A lone tryptophan sits near the start of the target chain, in a loop where aromatic and aliphatic side chains lie between acidic ones. The target is the Tex-like protein N-terminal domain-containing protein from Strongyloidea, possibly just one domain of it, and the binder is an antibody Fv.

Target sequence: MTDERWFLDYTLEDVLNEEVSISPRVASKLVKLFADGNEVAYIARYRGDAHEGMSCDQIRQSFKIFNETK

Starting design: VH: QVQLQQSGPGLVKPSGTLSLTCAVSGASVSSAPRESWVRQSPGRGLEWIGGIVLGRYTYYSPSLKSRVTMSVDQPKNQFSLHLTSVTAADTAVYYCARVGGGTLYWGQGTLVTVSS VL: DIQLTQSPSSLSVSVGDRVTITCRASQAISNYLAWYQQKPGKAPKLLLYAASSLQSGVPSRFSGSGSGTDFTLTISSLQPEDFATYYCQHDRLISFFGGGTKVEIK

Predicted complex (target, then binder):
């Protein structure tokens, strides 16, 4: 499946992909979890299905980026 | 309608700092998916210098990364380029650009000459 | 770093000719490639994005194809206003331009 966005319409997921080295798909799941108010510790311990093996530090970095761009 | 207006000196001494500003009207500088700087020197074609994503995250050309800084001034609705330690090789026309609504907007271009 | 190699560097053509310009990436870049037209003294004008998507307001004689490493810009019947220099660009968060192709009147 190709991304059909206009190619200069960058999103938060693209920033997370570059800065945290996680796929856009994982980034999208994390953004939803952060938007729903889930804490980093909860995501790290209980949501391995979403983060697919991220360290707690990576999840913290992602949360920082999420908060800086909202 | 969105307009980009460039300002900054057209003459810079060798080893000095090139500083350019792009003023945005008709939209917020912080709302753009992308704002960027591009230059074109004689005989070298177009060269991407760097970009600002979501009004905050900066990405720079690997060839210029050690000398370049870009920033946003939200109160003035401007974004800026600073290039340090310039040489004659940095003589070029500099353009700012902005993405919005499926459209790419350009500043008017600024010829910057690096000369004694 | 991604290098984009455009071919040819210049060509001499007549109005009505079919023009083909190629851009080759040093590694696979999916369809993250744009084409620009530039005339002297002017900012570049976006023609195509995502390899083959036509930008609003650009004439349908311009078309693009390719994915991965090999990309093509085609002008089906060159018009007088199409004499210009054409650039390919790869743009994700960090961006690279090709060296350009000058299309000149024969």
């Amino acid at each position: 499946m190709t991304d059909e966005r206009w190619f200069l319409d960058y999103t938060l997921e693209d920033v997370l992909n570059e800065e945290v080295s996680i796929s856009p798909r994982v980034a999208s799941k994390l953004v939803k979890l952060f938007a729903d108010g889930n804490e980093v510790a909860y995501i790290a311990r209980y949501r391995g299905d979403a983060h697919e093996g991220m360290s707690c530090d990576q999840i913290r970095q992602s949360f920082k980026i999420f908060n800086e761009t909202k | 309608q969105v307009q980009l207006q460039q300002s900054g000196p057209g003459l810079v001494k060798p080893s000095g700092t090139l500083s350019l500003t792009c003023a945005v009207s008709g939209a917020s500088v912080s709302s753009a998916p992308r704002e960027s700087w591009v230059r074109q020197s004689p005989g070298r074609g177009l060269e991407w210098i760097g970009g600002i994503v979501l009004g905050r995250y900066t990405y720079y050309s690997p060839s210029l990364k050690s000398r370049v800084t870009m920033s946003v001034d939200q109160p003035k609705n401007q974004f800026s380029l600073h290039l340090t330690s310039v040489t004659a090789a940095d003589t070029a026309v500099y353009y700012c650009a902005r993405v919005g609504g499926g459209t790419l907007y350009w500043g008017q271009g600024t010829l910057v000459t690096v000369s004694s | 770093d991604i290098q984009l190699t455009q071919s040819p560097s210049s060509l001499s053509v007549s109005v009505g000719d079919r023009v083909t310009i190629t851009c080759r990436a040093s590694q696979a870049i999916s369809n993250y490639l744009a084409w620009y037209q530039q005339k002297p003294g002017k900012a570049p004008k976006l023609l195509l994005y995502a390899a083959s998507s036509l930008q609003s307001g650009v004439p349908s004689r311009f078309s693009g194809s390719g994915s991965g490493t090999d990309f093509t810009l085609t002008i089906s019947s060159l018009q007088p206003e199409d004499f210009a220099t054409y650039y390919c660009q790869h743009d994700r968060l960090i961006s690279f331009f090709g060296g350009g192709t000058k299309v000149e009147i024969k």

Every structure here is predicted, and every binding outcome is computed from those structures rather than measured. Binder residues carry the prefix VH or VL, and numbering runs sequentially along each chain, not by an antibody scheme. Each variant is made from the working design, the best one so far, and compared with it.

At the start, VL L46, Y49 and Q55 gather around target W6 and F7, while VH V99 meets target L8 and VH R34 meets target Y10. VH R56, Y57 and Y59 and VL R92 and L93 face the target's helices.

The mutation VL S53H gives a variant predicted to match the working design. Neither serine nor the larger histidine keeps a steady hold on the target from this CDR-L2 position, and the mutation is set aside.

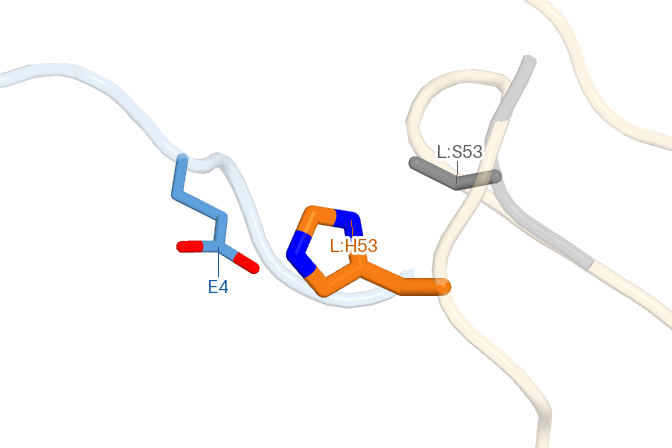
VL S53H near target E4, with the old side chain gray, the new one orange and target residues blue, as in all close-ups. The close-ups each come from a single predicted structure, whose polar contacts are dashed; the text counts only contacts that most of the models share.

A change is made in CDR-H3, VH T103N, and predicted binding is essentially unchanged. The threonine has no lasting contact to lose, and the asparagine cannot be placed reliably. Threonine stays.

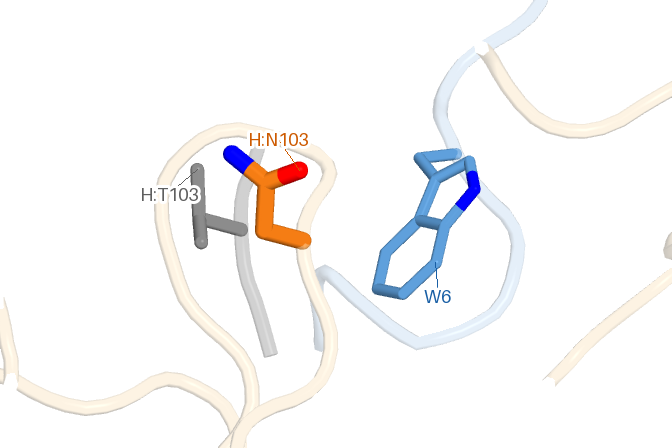
VH T103N, shown with target W6.

If VH G102L is introduced, binding is expected to stay about the same. This CDR-H3 glycine only grazes target W6, whereas leucine rests against target D3 and the pose shifts. VH V53 now reaches target T11, and VL Y32 and R92 reach target Y10, but VL L46 leaves target F7. The gains and the loss may cancel, and glycine is kept.

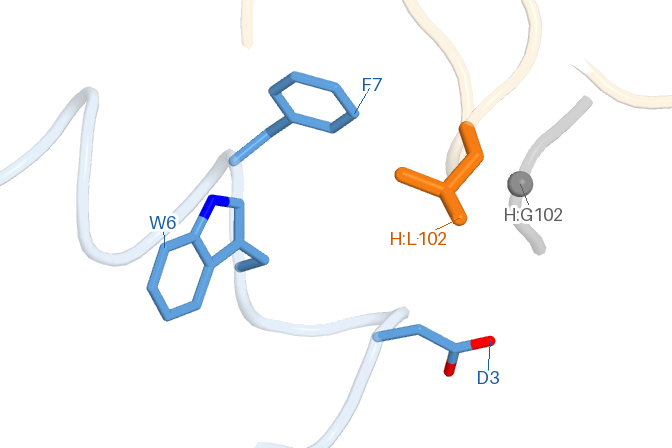
VH G102L with target D3, W6 and F7.

The set VH R34Y, VH Y57Q and VL R92N is predicted to underperform the working design. It replaces, respectively, a contact with target Y10, a ring lying on target V15 and I65, and a salt bridge to target D14. The variant's pose is uncertain, so the contacts cannot show which loss matters. All three mutations are dropped.

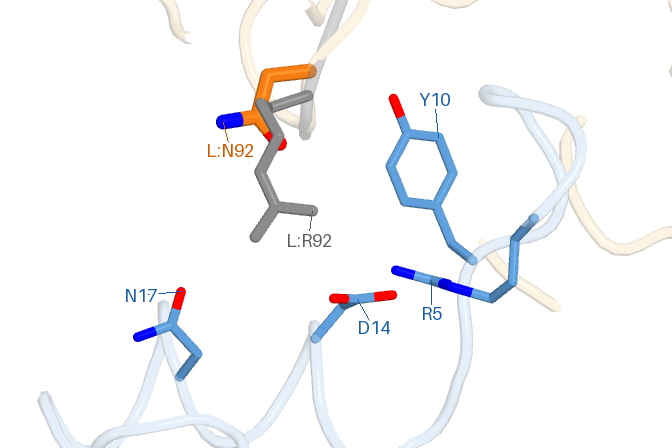
VL R92N, laid onto the earlier design's pose, with target R5, Y10, D14 and N17.

The binder receives VH P33G, VH R56T and VL L93D, and the computed outcome is a decline. VH P33 only brushes target L8 and Y10, VH R56 pairs with target E68, and VL L93 nestles among target Y10, D14, V15 and E18. An aspartate beside those last two acids could be repelled, but no dependable pose emerges and the mutation is not tested alone. None is kept.

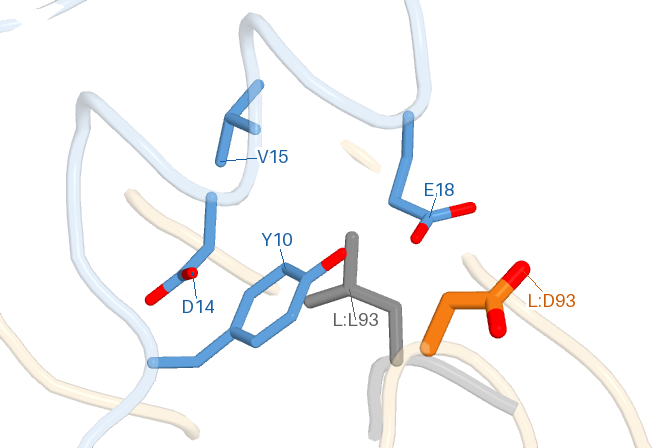
VL L93D among target Y10, D14, V15 and E18.

If VH R34P, R56P and Y59K are introduced together, modelled binding stays about level. The original residues touch target Y10, pair with target E68, and engage target E18 and E19, respectively. With no trustworthy placement for the variant, the contacts do not explain this tolerance. The working design stands.

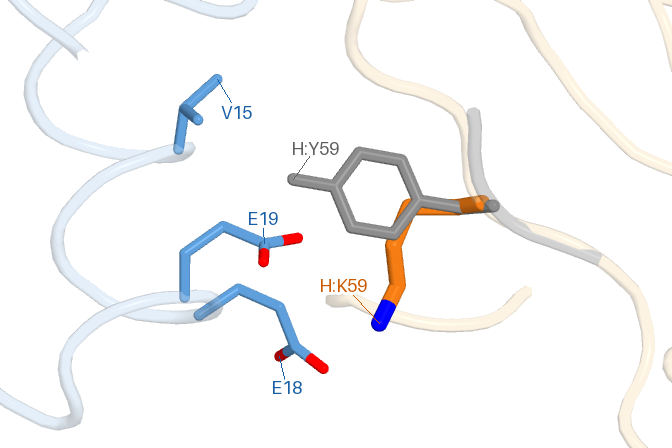
VH Y59K, laid onto the earlier design's pose, with target V15, E18 and E19.

On its own, VH R56G is predicted to match the working design. Glycine at this CDR-H2 position gives up both the packing and the salt bridge with target E68. Exposed charge pairs often contribute little because water solvates each partner well, which may be the case here. Arginine is retained.

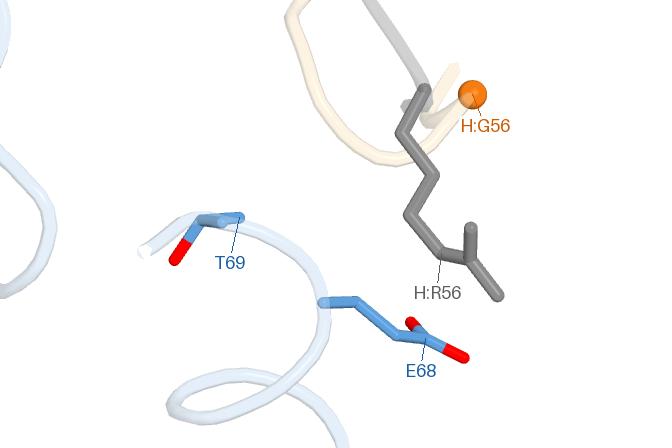
VH R56G beside target E68 and T69.

A change is made in CDR-L3, VL R92S, with no appreciable effect on predicted binding. Serine cannot reproduce the salt bridge to target D14, and its own position is unclear. This charge pair also seems dispensable in the present setting, though arginine stays.

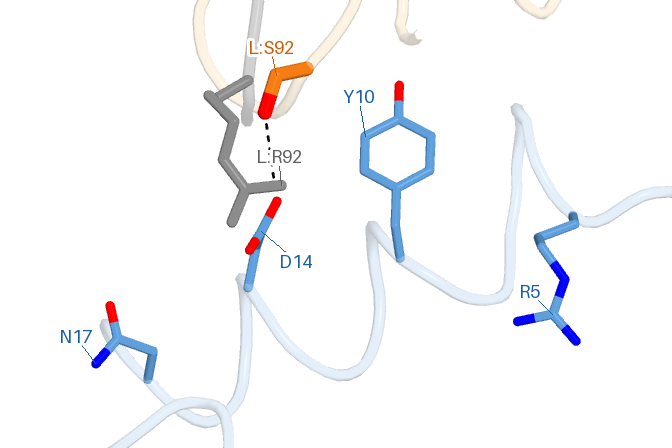
VL R92S with target R5, Y10, D14 and N17.

If VH Y57A is introduced, binding is expected to weaken. This CDR-H2 tyrosine covers target V15 and I65 and hydrogen-bonds to target E68. The variant has no reliable pose, but alanine is probably too short to cover that nonpolar patch. The earlier decline with VH Y57Q among the mutations also fits a need for hydrophobic bulk. Alanine is rejected.

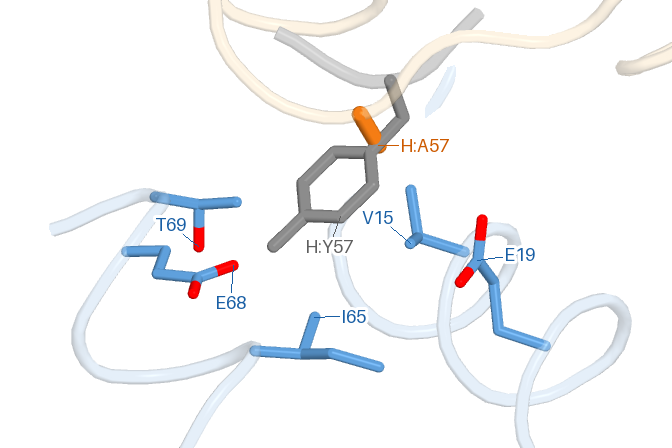
VH Y57A with target V15, E19, I65, E68 and T69.

The combination of VH R34M, VL A34V and VL Q55V ties with the working design in the predictions. The VH mutation loses the contact with target Y10, VL Q55V loses the one with target W6, and VL position 34 has no steady partner before or after. Those contacts may be modest, or the effects may offset each other. Nothing is carried forward.

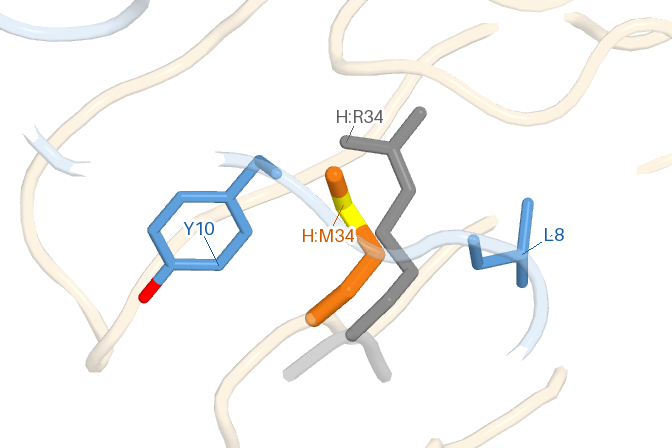
VH R34M near target L8 and Y10.

CDR-L1 receives VL Y32L, and computed binding holds steady. The tyrosine makes no consistent target contact in the working design, so there may be little to lose. The leucine's placement is unresolved, and tyrosine remains.

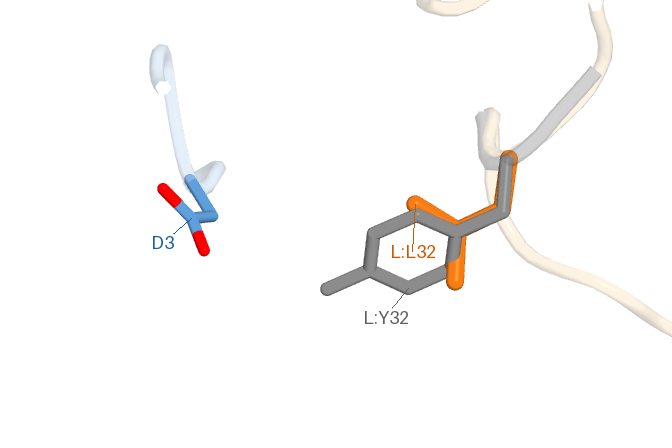
VL Y32L, laid onto the earlier design's pose, with target D3.

If VH V99A is introduced, predicted binding improves greatly. Valine at this CDR-H3 position touches target L8 alone, yet the smaller alanine touches both target W6 and L8. A plausible reading is that the branched valine holds the target loop away, and trimming it lets the loop settle closer.

Contacts also change farther off. VH L54 gains target T11, VH Y57 moves its hydrogen bond from target E68 to T69, and VH R56 trades its salt bridge with target E68 for a hydrogen bond to that residue's backbone. VL L93 lets go of target D14. This variant becomes the working design.

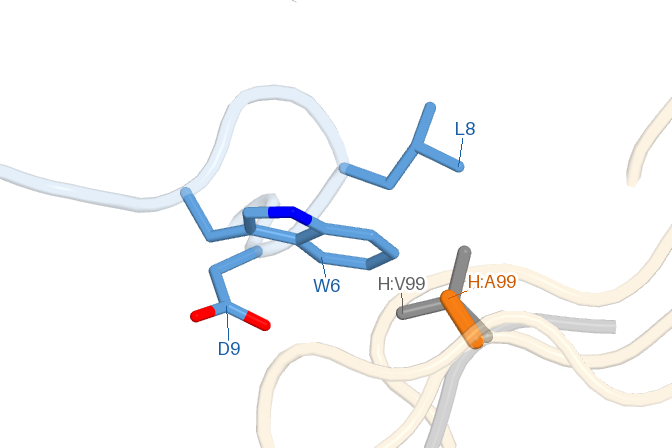
VH V99A with target W6, L8 and D9.

The set VH R34H, VH Y57L and VL S53H is predicted to outperform the working design. In CDR-H1, VH H34 lies against target L8 and Y10, as the arginine does by this stage. VH L57 keeps target V15, gives up target I65 and the tyrosine's hydrogen bonds, and leans on target E68 and T69, suggesting that nonpolar bulk is enough there. VL H53 just reaches target E4.

Elsewhere, VH L104 gains target W6, VH Y59 settles against target E19, and VH R56 moves from target E68 to the backbone of target K70. This variant alone cannot apportion the credit, and all three mutations are carried forward.

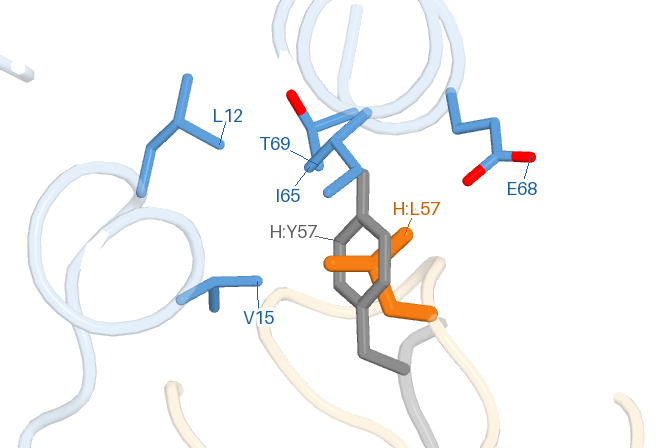
VH Y57L with target L12, V15, I65, E68 and T69.

A change is made in CDR-L3, VL I94K, and the predicted outcome is an improvement. Isoleucine skims target E18 and lysine has no stable partner, so direct contact does not explain the gain. Elsewhere, VL R92 forms a salt bridge with target D14, VL H53 hydrogen-bonds to target E4, and VH R56 returns to target E68. The added positive charge may suit this acidic surface, or the loop may sit differently. Lysine joins the working design.

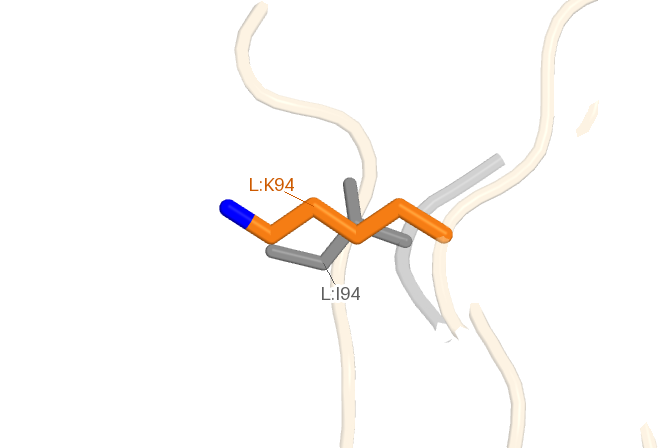
VL I94K, with no target residue close enough to be drawn.

If VL Y49R is introduced, binding is expected to weaken sharply. This framework tyrosine lies against both target W6 and F7, while arginine keeps only the tryptophan. VL L46 also loses target F7, VH A99 loses target W6, and VL H53 loses its hydrogen bond to target E4, although VL D91 gains target L8. Even on an acidic target, a flexible cation appears to be a poor substitute for a ring that supports two aromatic side chains. Tyrosine stays.

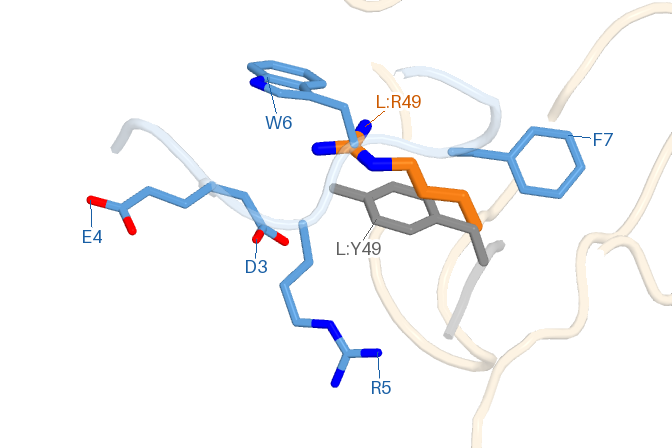
VL Y49R with target D3, E4, R5, W6 and F7.

The reversion VH H34R is predicted to underperform the working design. Histidine touches target L8 and Y10, but arginine here keeps only the latter. VL D91 and R92 gain backbone hydrogen bonds to target Y10, while VL L93 loses its hold on that residue and VL R92 its salt bridge to target D14. This variant isolates the histidine's value in the current setting, perhaps because a compact ring fits the loop better than a long chain. Histidine is kept.

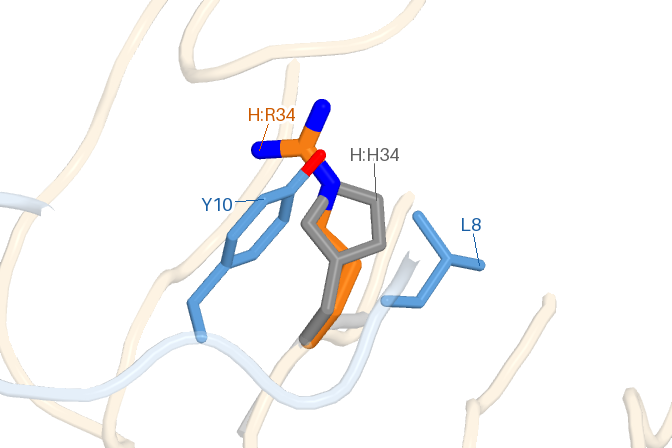
VH H34R beside target L8 and Y10.

CDR-H3 receives VH G102T, and modelled binding is about the same. Glycine lightly touches target W6 and D9, whereas threonine sits more firmly on the tryptophan. As with leucine at this position, an added contact brings no clear benefit, so glycine stays.

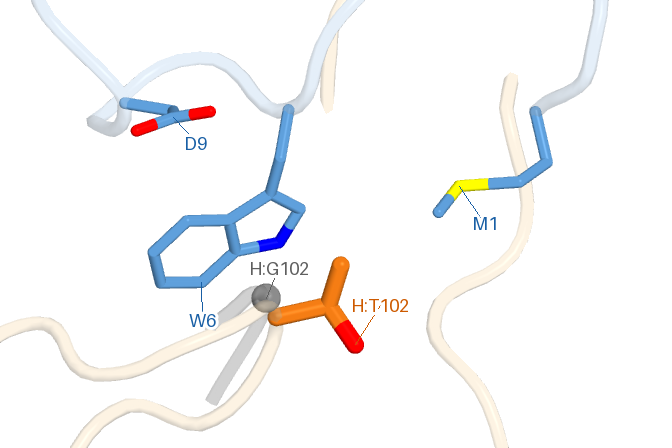
VH G102T with target M1, W6 and D9.

The best design overall carries VH R34H, Y57L and V99A with VL S53H and I94K. It is predicted to bind far better than the starting design, and its interface is modelled with confidence.

Final design: VH: QVQLQQSGPGLVKPSGTLSLTCAVSGASVSSAPHESWVRQSPGRGLEWIGGIVLGRLTYYSPSLKSRVTMSVDQPKNQFSLHLTSVTAADTAVYYCARAGGGTLYWGQGTLVTVSS VL: DIQLTQSPSSLSVSVGDRVTITCRASQAISNYLAWYQQKPGKAPKLLLYAASHLQSGVPSRFSGSGSGTDFTLTISSLQPEDFATYYCQHDRLKSFFGGGTKVEIK

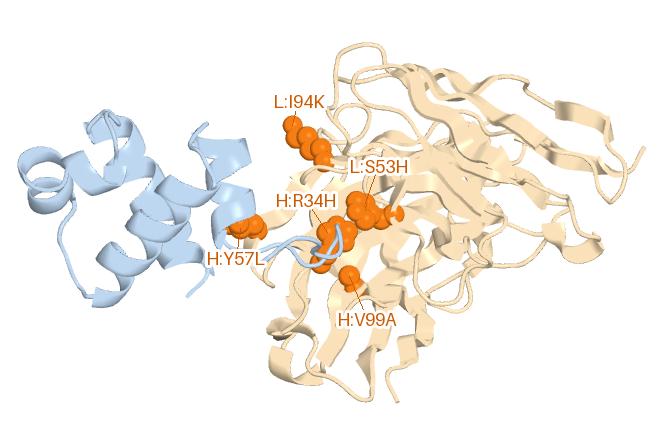
The whole final complex, with the target pale blue, the binder pale orange and the side chains that differ from the start as orange spheres.

The predictions favor, above all, a close fit around the target loop bearing W6, F7, L8 and Y10. That means an aromatic ring at VL 49, working with VL L46 against target W6 and F7, and a small side chain at VH 99, beside VH L104 on target W6 and L8. With that fit in place, histidine is preferred to arginine at VH 34.

On the helical side, the predictions favor a sizeable hydrophobic residue at VH 57 over target V15, and probably another at VL 93, though that evidence comes from a combined variant. Lysine is favored over isoleucine at VL 94, near the target's acidic residues, while the salt bridges from VH R56 and VL R92 each appear dispensable in the starting design.

The choices to avoid are arginine at VL 49, a very small side chain at VH 57 and, more tentatively, an acid at VL 93. Extra bulk at VH 102 adds contacts without a predicted gain, while the largest predicted gain comes from making room for the target loop at VH 99.